The target is acyl carrier protein.

Target sequence: MTNLEKYNRAFTTILGVAEEDLPGLKYRGIQKWDSIAHMDLMNEMEELFLVHLSTLDVLNFSSYEKGMDILEAYGCPIREKA

Starting nanobody, numbered sequentially rather than by an antibody scheme: EVQLVESGGGVVQPGGSLRLSCAASGFTVRNRLMSWVRQAPGKGPEWVSAIIGKGGEIYYADSVKGRFTISRDNSKNTLYLQMNSLRPEDTALYYCAKDLLFALVEDLPISSQGTLVTVSS

The two are predicted to dock like this:
């Protein structure tokens, strides 16, 4: 699986959303993405990408796109590359 | 229905202490992101402290580190802020918040009245 596929699957599995709903999705933009689900999502990201997210990064992980920026800053390219 | 009720504010001298309480109903504080936010006169909201997750991971703003302590009591469903060594610049209306991430503090409506802290000689 590509990194983008892993990233998307974490969202769809933990938040119960469809993949087409992921662009623009924000924390608390759906009822299921609350702070309990948020911590489950953060734990999954750490396992999938073998990183330790700091508390500040967890608290800044506020959308589907912001999460990609955060993981890429950890050296995990998420967005498709040529 | 979710409700948050803050209390414990008042007037104190510089160097004094106060303990703020936030009684929650309609949800449990355990494992949730709970935070304190303050708004000083003429300023925007400032994130003061947060506690999150099962381990109770804690964040403090630099302006309050070493002086303020956040805690929660799951049996009373209550969040606390112990404020020591208070300074005039700590004067503000203090709110607790449920599920508030850093990036969203400016965007989320405050749904409680807060508790006023005034530090003056």
């Amino acid at each position: 699986m590509t990194n983008l596929e892993k990233y998307n699957r974490a969202f769809t599995t933990i938040l119960g959303v469809a993949e087409e709903d992921l662009p623009g999705l924000k924390y608390r933009g759906i009822q299921k993405w609350d702070s309990i689900a948020h911590m489950d999502l953060m734990n999954e990201m750490e396992e999938l990408f073998l990183v330790h997210l700091s508390t500040l990064d967890v608290l800044n992980f506020s959308s589907y796109e912001k999460g990609m920026d955060i993981l890429e800053a950890y050296g995990c390219p998420i967005r498709e590359k040529a | 229905e979710v409700q948050l009720v803050e209390s414990g504010g008042g007037v104190v001298q510089p160097g004094g202490s106060l303990r703020l309480s936030c009684a929650a109903s309609g949800f449990t504080v355990r494992n949730r992101l709970m935070s304190w936010v303050r708004q000083a006169p003429g300023k925007g909201p400032e994130w003061v402290s947060a506690i999150i997750g099962k381990g109770g991971e804690i964040y403090y703003a630099d302006s309050v580190k070493g002086r303020f302590t956040i805690s929660r009591d799951n049996s009373k469903n209550t969040l606390y802020l112990q404020m020591n060594s208070l300074r005039p610049e700590d004067t503000a209306l203090y709110y607790c918040a449920k599920d508030l991430l850093f990036a969203l503090v400016e965007d989320l409506p405050i749904s409680s009245q807060g508790t006023l802290v005034t530090v003056s000689s």

All structures and binding effects here are predicted by computation, not measured in a laboratory.

## Candidate 1: L101→E

Binder L101 packs against target Y27, H38, L59 and S62. In which direction, if any, does L101→E move binding?

Sharply downward, in the prediction. The variant cannot be placed confidently on the target, and the parent, the best design so far, is kept. A carboxylate probably pays too much to shed its water in this partly hydrophobic pocket.

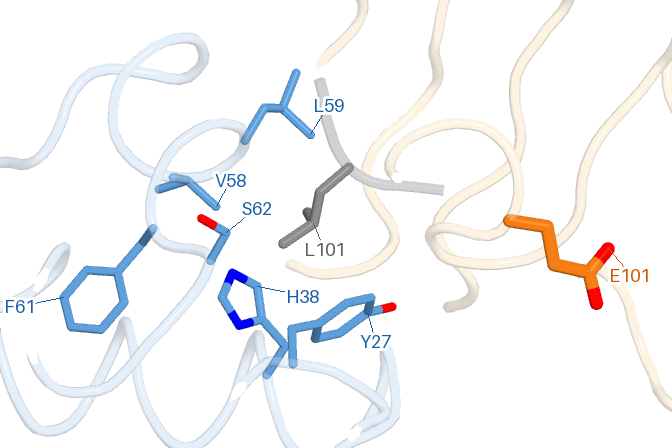
L101→E laid onto the parent's pose, with the old side chain gray, the new one orange, and target Y27, H38, L59 and S62 blue. These views use one predicted model apiece and draw its polar contacts as dashes; the text goes by what most predictions agree on, which may be fewer bonds.

## Candidate 2: I52→Y

Binder I52 rests on target M39. What happens to binding if I52→Y is introduced?

Predicted binding stays about the same, so the parent stands. The tyrosine keeps target M39, reaches T55, V58 and L59, and hydrogen-bonds to T55. The cost of fitting a larger, more polar side chain may cancel these gains.

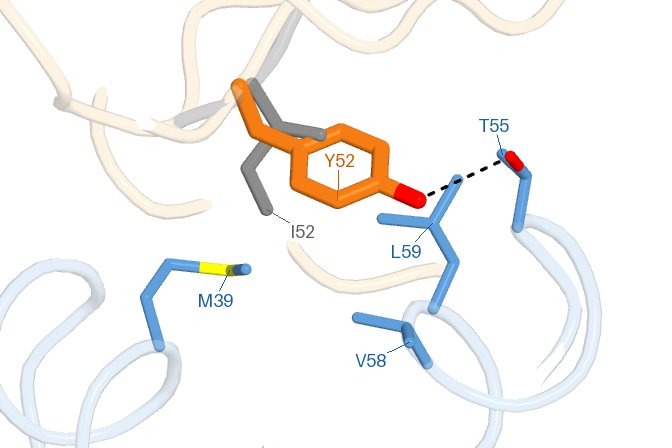
I52→Y beside target M39, T55, V58 and L59.

## Candidate 3: L104→S

Consider L104→S, at a binder leucine lying against target Y27. Does it raise, lower or preserve binding?

It roughly preserves predicted binding and is not adopted. Serine only grazes target Y27, while binder R32 loses its salt bridge to target D34 and binder L33 its backbone hydrogen bond to target S35. The contacts do not explain why these losses cost so little.

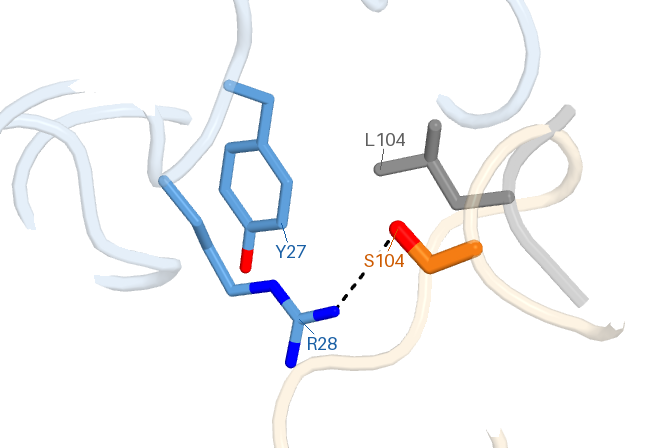
L104→S near target Y27 and R28.

## Candidate 4: D99→Q and L104→I

Binder D99 forms a salt bridge with target R28, a hydrogen bond to S35 and a backbone hydrogen bond to Y27, on which binder L104 also packs. Is it true that D99→Q with L104→I would impair recognition?

True: predicted recognition is severely impaired, and both changes are dropped. No reliable binding pose emerges. Losing the charge opposite target R28 is a plausible cause, though this pair alone cannot assign the blame.

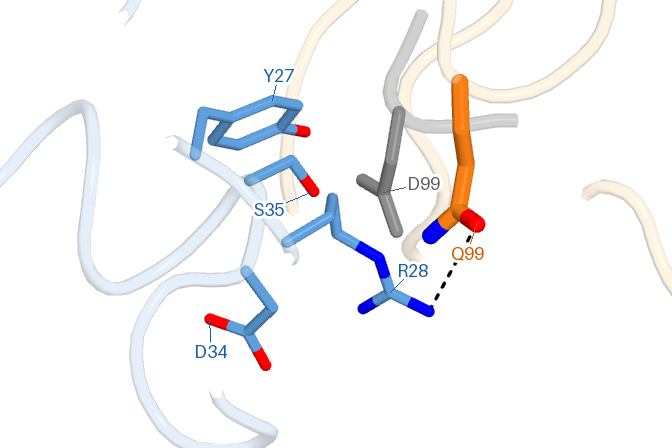
D99→Q with target Y27, R28, D34 and S35.

## Candidate 5: E57→T

Binder E57 just brushes target T55. What consequence would you predict for target engagement from E57→T?

Probably none: computed engagement is about level, and the parent remains. The new threonine packs on target T55, but that small contact seems to add little, and the glutamate's charge appears dispensable.

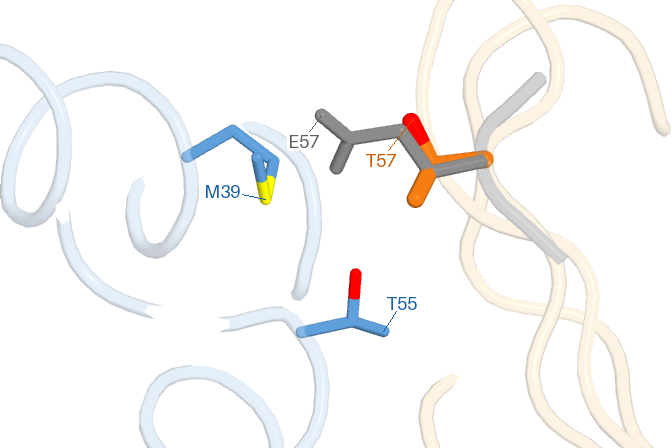
E57→T near target M39 and T55.

## Candidate 6: L101→I

Binder L101 sits among target Y27, H38, L59 and S62. Is L101→I likely to harm binding?

No, it is predicted to be neutral, and leucine stays. Isoleucine holds on to target Y27, L59 and S62 but loses H38. Set beside the glutamate result, this suggests that the pocket accepts some change of shape if the side chain remains nonpolar.

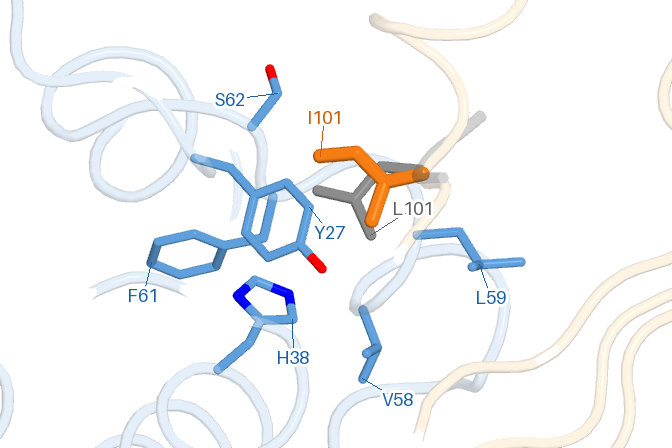
L101→I among target Y27, H38, L59 and S62.

## Candidate 7: F102→E and A103→V

Binder F102 packs on target L56, L59 and N60 and shares a backbone hydrogen bond with L59, while binder A103 skims target L59, N60 and S62. Which way does binding move with F102→E plus A103→V?

Downward: predicted binding deteriorates, and the parent is kept. The modelled complex is too uncertain to give contacts. An acid may be unwelcome beside the target's leucines, or the branched valine may crowd the loop.

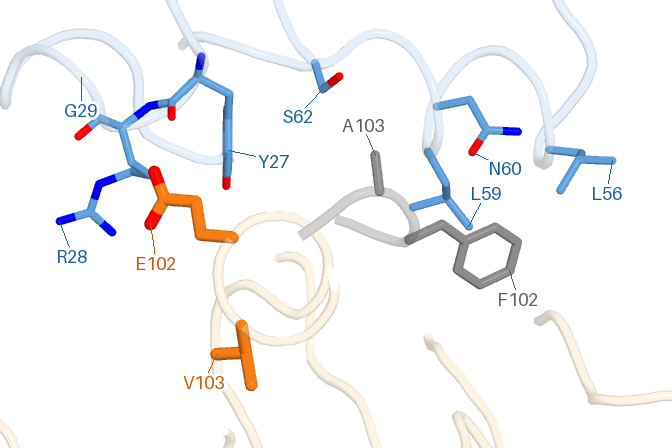
F102→E and A103→V laid onto the parent's pose, near target L56, L59, N60 and S62.

## Candidate 8: D99→Q

Binder D99 pairs with target R28, bonds through the backbone to Y27, and both packs on and hydrogen-bonds to S35. What happens if D99→Q is made alone?

Predicted binding decreases steeply, so aspartate stays. Again there is no dependable pose, and this change suffices to explain candidate 4. Glutamine can still form hydrogen bonds, but it is longer and neutral, so it gives up the salt bridge and probably misaligns the other polar contacts.

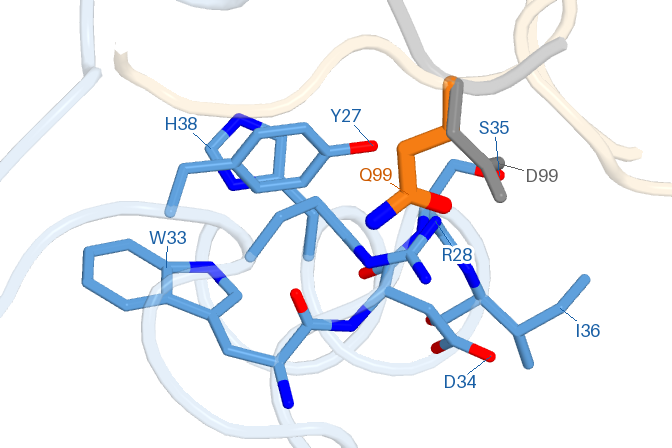
D99→Q superimposed on the parent's pose, with target Y27, R28, D34 and S35.

## Candidate 9: N31→D and E57→S

Consider N31→D with E57→S, where binder N31 lightly touches target I36 and binder E57 lightly touches target T55. Is binding raised, lowered or preserved?

It is predicted to be preserved, and neither change is carried forward. Both new residues make the same glancing contacts as before. They probably lie at the rim, where water accommodates the gain or loss of a charge.

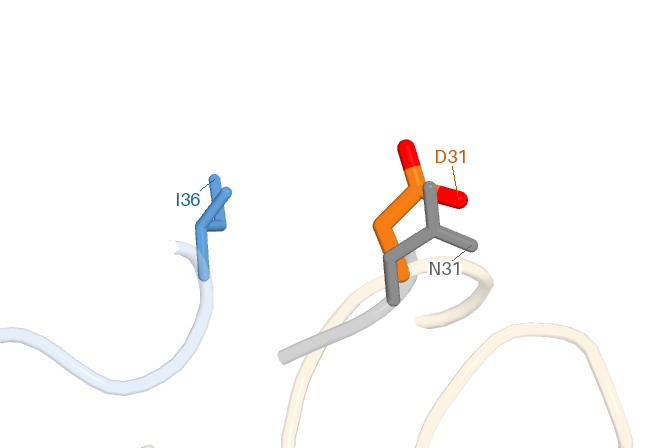
N31→D near target I36.

## Candidate 10: E57→A and L104→F

Binder E57 makes marginal contact with target T55, and binder L104 leans on target Y27. Is it true that E57→A with L104→F would impair recognition?

Not true: predicted recognition improves, and this becomes the parent. Binder A57 still only brushes target T55, whereas F104 packs on target Y27 and S62. A broad ring against the tyrosine is the likelier explanation, since earlier replacements at 57 are neutral, but neither change is tested alone.

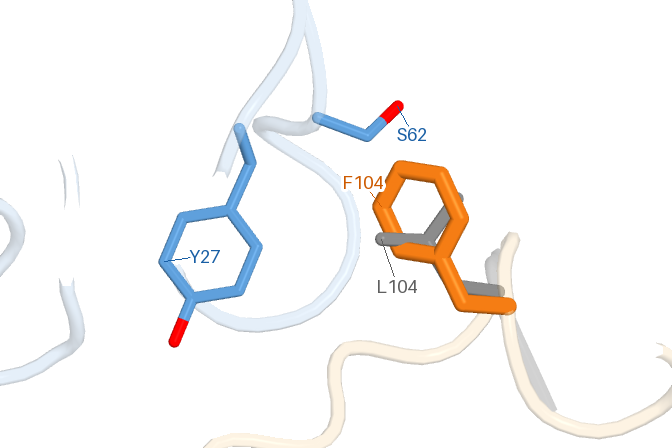
L104→F beside target Y27 and S62.

## Candidate 11: Y59→K

The binder's Y59 lies against the target's L59. What do you expect Y59→K to do to engagement?

Engagement is predicted to weaken, and the parent keeps tyrosine. Lysine touches more of the target, spanning T55, L56 and L59, so the contacts alone do not explain the loss. Its flexible, charged chain may cover this nonpolar patch less well than a ring in this parent.

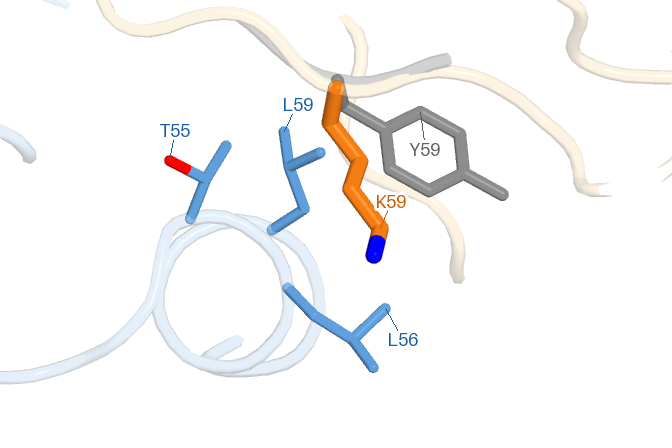
Y59→K with target T55, L56 and L59.

## Candidate 12: R30→I, I58→L and A103→T

Binder R30, I58 and A103 graze target I36, T55 and S62, respectively. Are R30→I, I58→L and A103→T together likely to be harmful?

Yes, they are predicted to harm binding, and none is kept. Binder I30 has no lasting contact, and L58 remains marginal. Binder T103 packs on and hydrogen-bonds to target S62, but binder F104 loses its hold on that serine. This may be a poor trade, although the other changes could contribute.

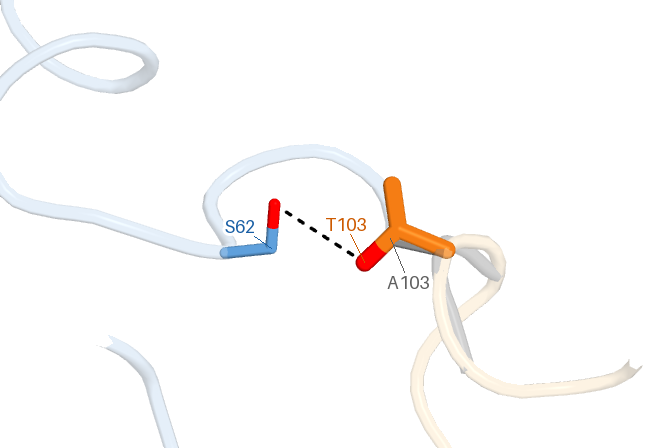
A103→T beside target S62.

## Candidate 13: A50→L, I52→Y and Y59→H

Binder A50 skims target L59, binder Y59 packs on it, and binder I52 now rests on target M39 and V58. In which direction do A50→L, I52→Y and Y59→H take binding?

Far downward, by the prediction, leaving the parent in place. No trustworthy pose is found. Tyrosine at 52 is tolerated alone in the starting design, so enlarging 50 and 52 together may overcrowd the target helix, or histidine may be too polar a partner for its leucine.

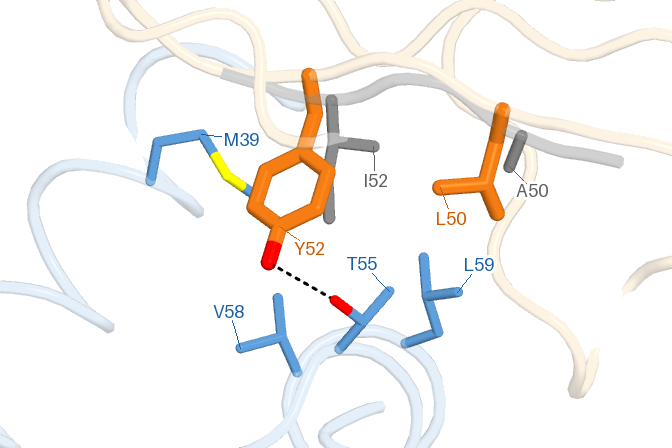
I52→Y and A50→L near target M39, T55, V58 and L59.

## Candidate 14: L101→R

Binder L101 still occupies the pocket lined by target Y27, H38, L59 and S62. What happens to binding on introducing L101→R?

Computed binding decreases greatly, and the change is discarded. The variant has no convincing placement. With both an acid and a base faring badly, the pocket seems to reject buried charge of either sign, and arginine's length may add to the difficulty.

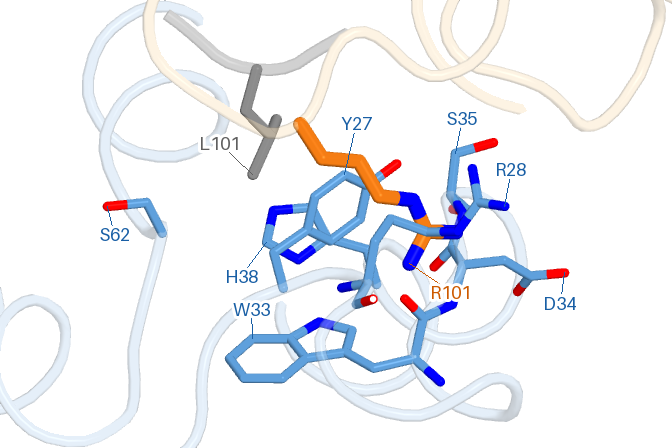
L101→R laid onto the parent's pose, with target Y27, R28, H38 and S62.

## Candidate 15: I52→Y, D99→Y and F102→V

Binder I52 contacts target M39 and V58, binder D99 hydrogen-bonds to target Y27 and S35, and binder F102 covers target L56 and L59. Do I52→Y, D99→Y and F102→V raise, lower or preserve binding?

They lower predicted binding by a wide margin, and the parent stands. The new contacts cannot be read with confidence. Since even glutamine is poorly tolerated at 99, a bulky ring there is the leading suspect, though its effect is not isolated.

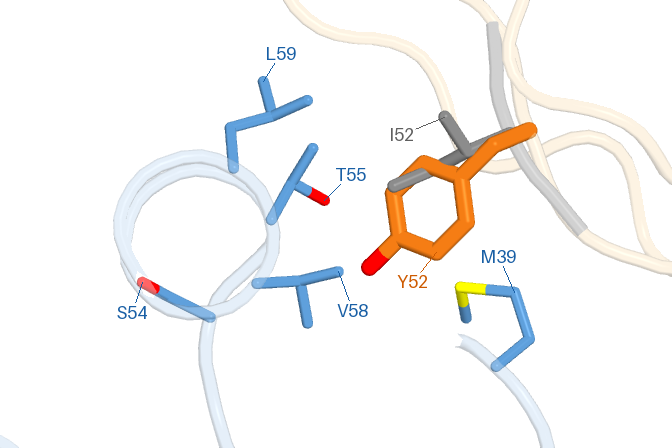
I52→Y superimposed on the parent's pose, near target M39, T55, V58 and L59.

## Candidate 16: Y59→K, L101→M and P109→E

Binder Y59 touches target L59, binder L101 meets target Y27, H38, L59 and S62, and binder P109 has no stable contact. Is it true that Y59→K, L101→M and P109→E would impair recognition?

Not true: modelled recognition improves, and all three enter the parent. Binder K59 packs on target L59, M101 keeps target Y27, H38 and S62 but leaves L59, and E109 finds no steady partner. Target L59 also loses its packing with binder W47 and its backbone hydrogen bond with binder F102.

These contacts do not account for the gain. Because Y59→K alone is unfavorable, the benefit presumably comes from the other changes or from the combination. Flexible methionine may settle more easily into the pocket, or E109 may influence the loop indirectly.

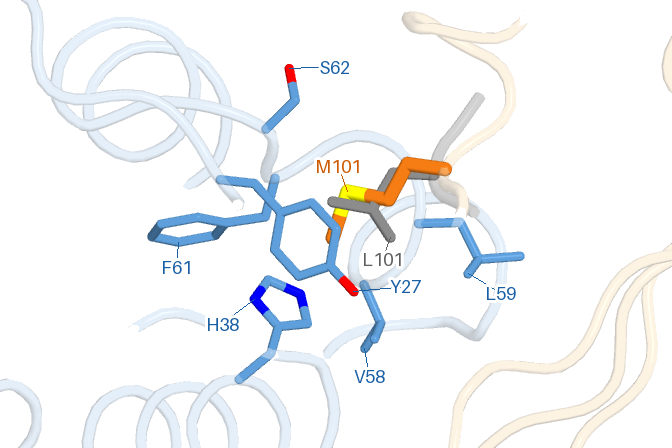
L101→M among target Y27, H38, L59 and S62.

## Candidate 17: F102→P

Binder F102 lies across target L56, L59 and N60. What consequence would you predict for engagement from F102→P?

Stronger engagement is predicted, and proline joins the parent. It only grazes target L59, and binder I52 loses its packing on that leucine, but binder D99 now packs on target R28. Proline restricts the backbone and may hold the loop in a shape that serves its neighbors, outweighing the lost aromatic contacts.

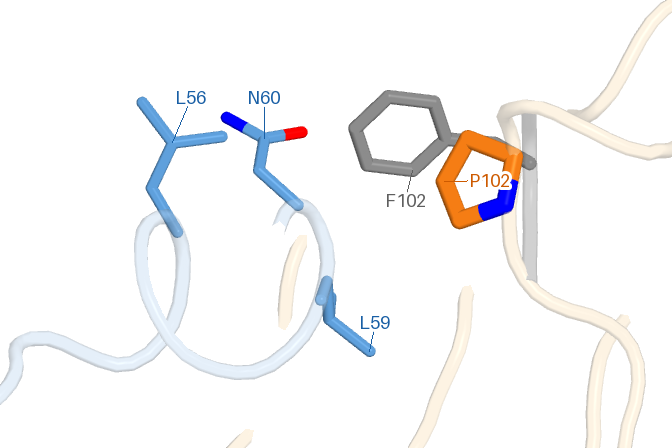
F102→P near target L56, L59 and N60.

## Candidate 18: M101→L and F104→L

Binder M101 packs on target Y27, H38 and S62, and binder F104 on target K26, Y27 and S62. Is restoring the starting residues, through M101→L and F104→L, likely to be harmful?

Yes, very harmful to predicted binding, so the parent is retained. Binder L101 trades target H38 for L59, and L104 touches only target Y27. Binder D99 shifts its packing from target R28 to S35, and binder K98 is no longer near the like-charged R28.

The leucines may cover the surface around target Y27 too sparsely, perhaps especially in a loop stiffened by proline. Their separate contributions are unknown.

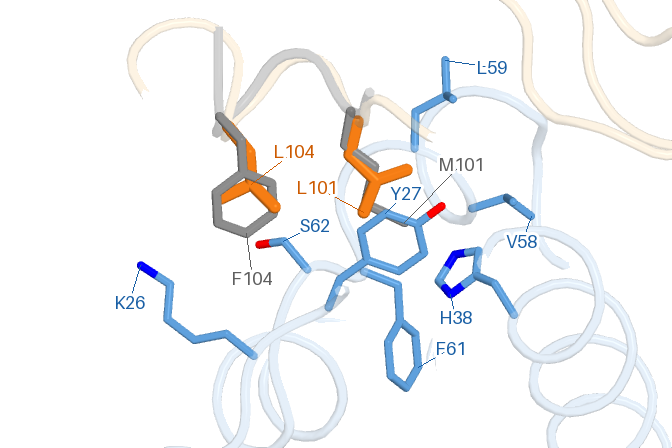
M101→L and F104→L with target K26, Y27, H38, L59 and S62.

## Candidate 19: I58→V, L100→Y and F104→W

Binder I58 and L100 brush target T55 and Y27, respectively, while binder F104 spans target K26, Y27 and S62. Which way does binding move with I58→V, L100→Y and F104→W?

Steeply downward, in the computation, and the changes are dropped. The complex has no well-defined arrangement. Two enlarged side chains may compete for space around target Y27, but no single change can be held responsible.

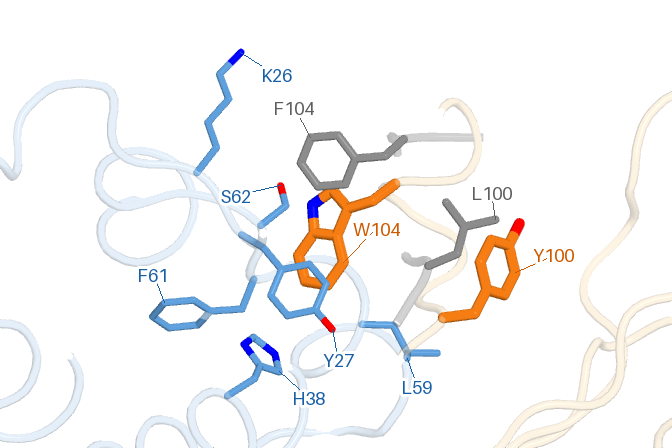
F104→W and L100→Y near target K26, Y27, H38 and S62.

## The resulting design and what the target favors

The best design is candidate 17, which carries E57→A, Y59→K, L101→M, F102→P, L104→F and P109→E. It is predicted to bind far better than the starting nanobody, with a confidently modelled interface.

Final sequence: EVQLVESGGGVVQPGGSLRLSCAASGFTVRNRLMSWVRQAPGKGPEWVSAIIGKGGAIKYADSVKGRFTISRDNSKNTLYLQMNSLRPEDTALYYCAKDLMPAFVEDLEISSQGTLVTVSS

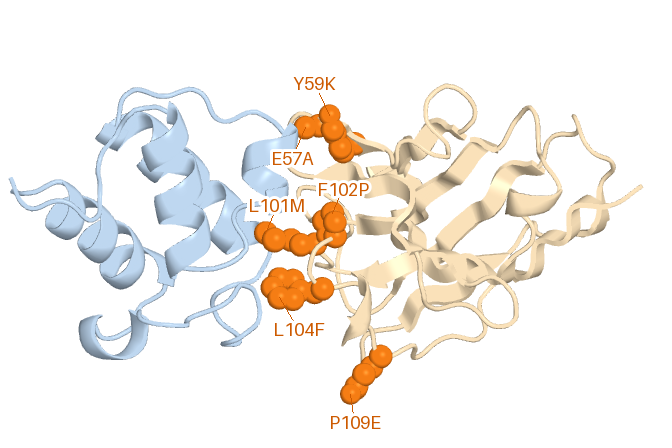
The whole final complex, with the target pale blue, the binder pale orange and the side chains that differ from the start as orange spheres.

The predictions favor an interface built on binder positions 99, 101 and 104. Position 99 calls for aspartate, whose short acidic side chain pairs with target R28 amid hydrogen bonds to Y27 and S35. Position 101 needs a nonpolar side chain against target Y27, H38 and S62. The best combination puts methionine there, phenylalanine at 104 across target K26, Y27 and S62, and proline at 102, probably for loop shape.

Around this core, binder R32 forms a salt bridge with target D34, and binder L33 makes a backbone hydrogen bond to target S35, though neither position is varied. Binder I52 covers target M39. Binder K59 lies on target L56 and L59, but is favored only in combination with other changes, while position 57 tolerates several side chains.

The predictions argue against charge at 101 and against replacing D99. Less directly, they warn against an acid at 102 and against adding bulk at both 50 and 52, or at both 100 and 104. Extra contacts with target T55 to L59 bring no dependable gain, so the favored binder keeps its aspartate anchor and fits nonpolar side chains closely around target Y27.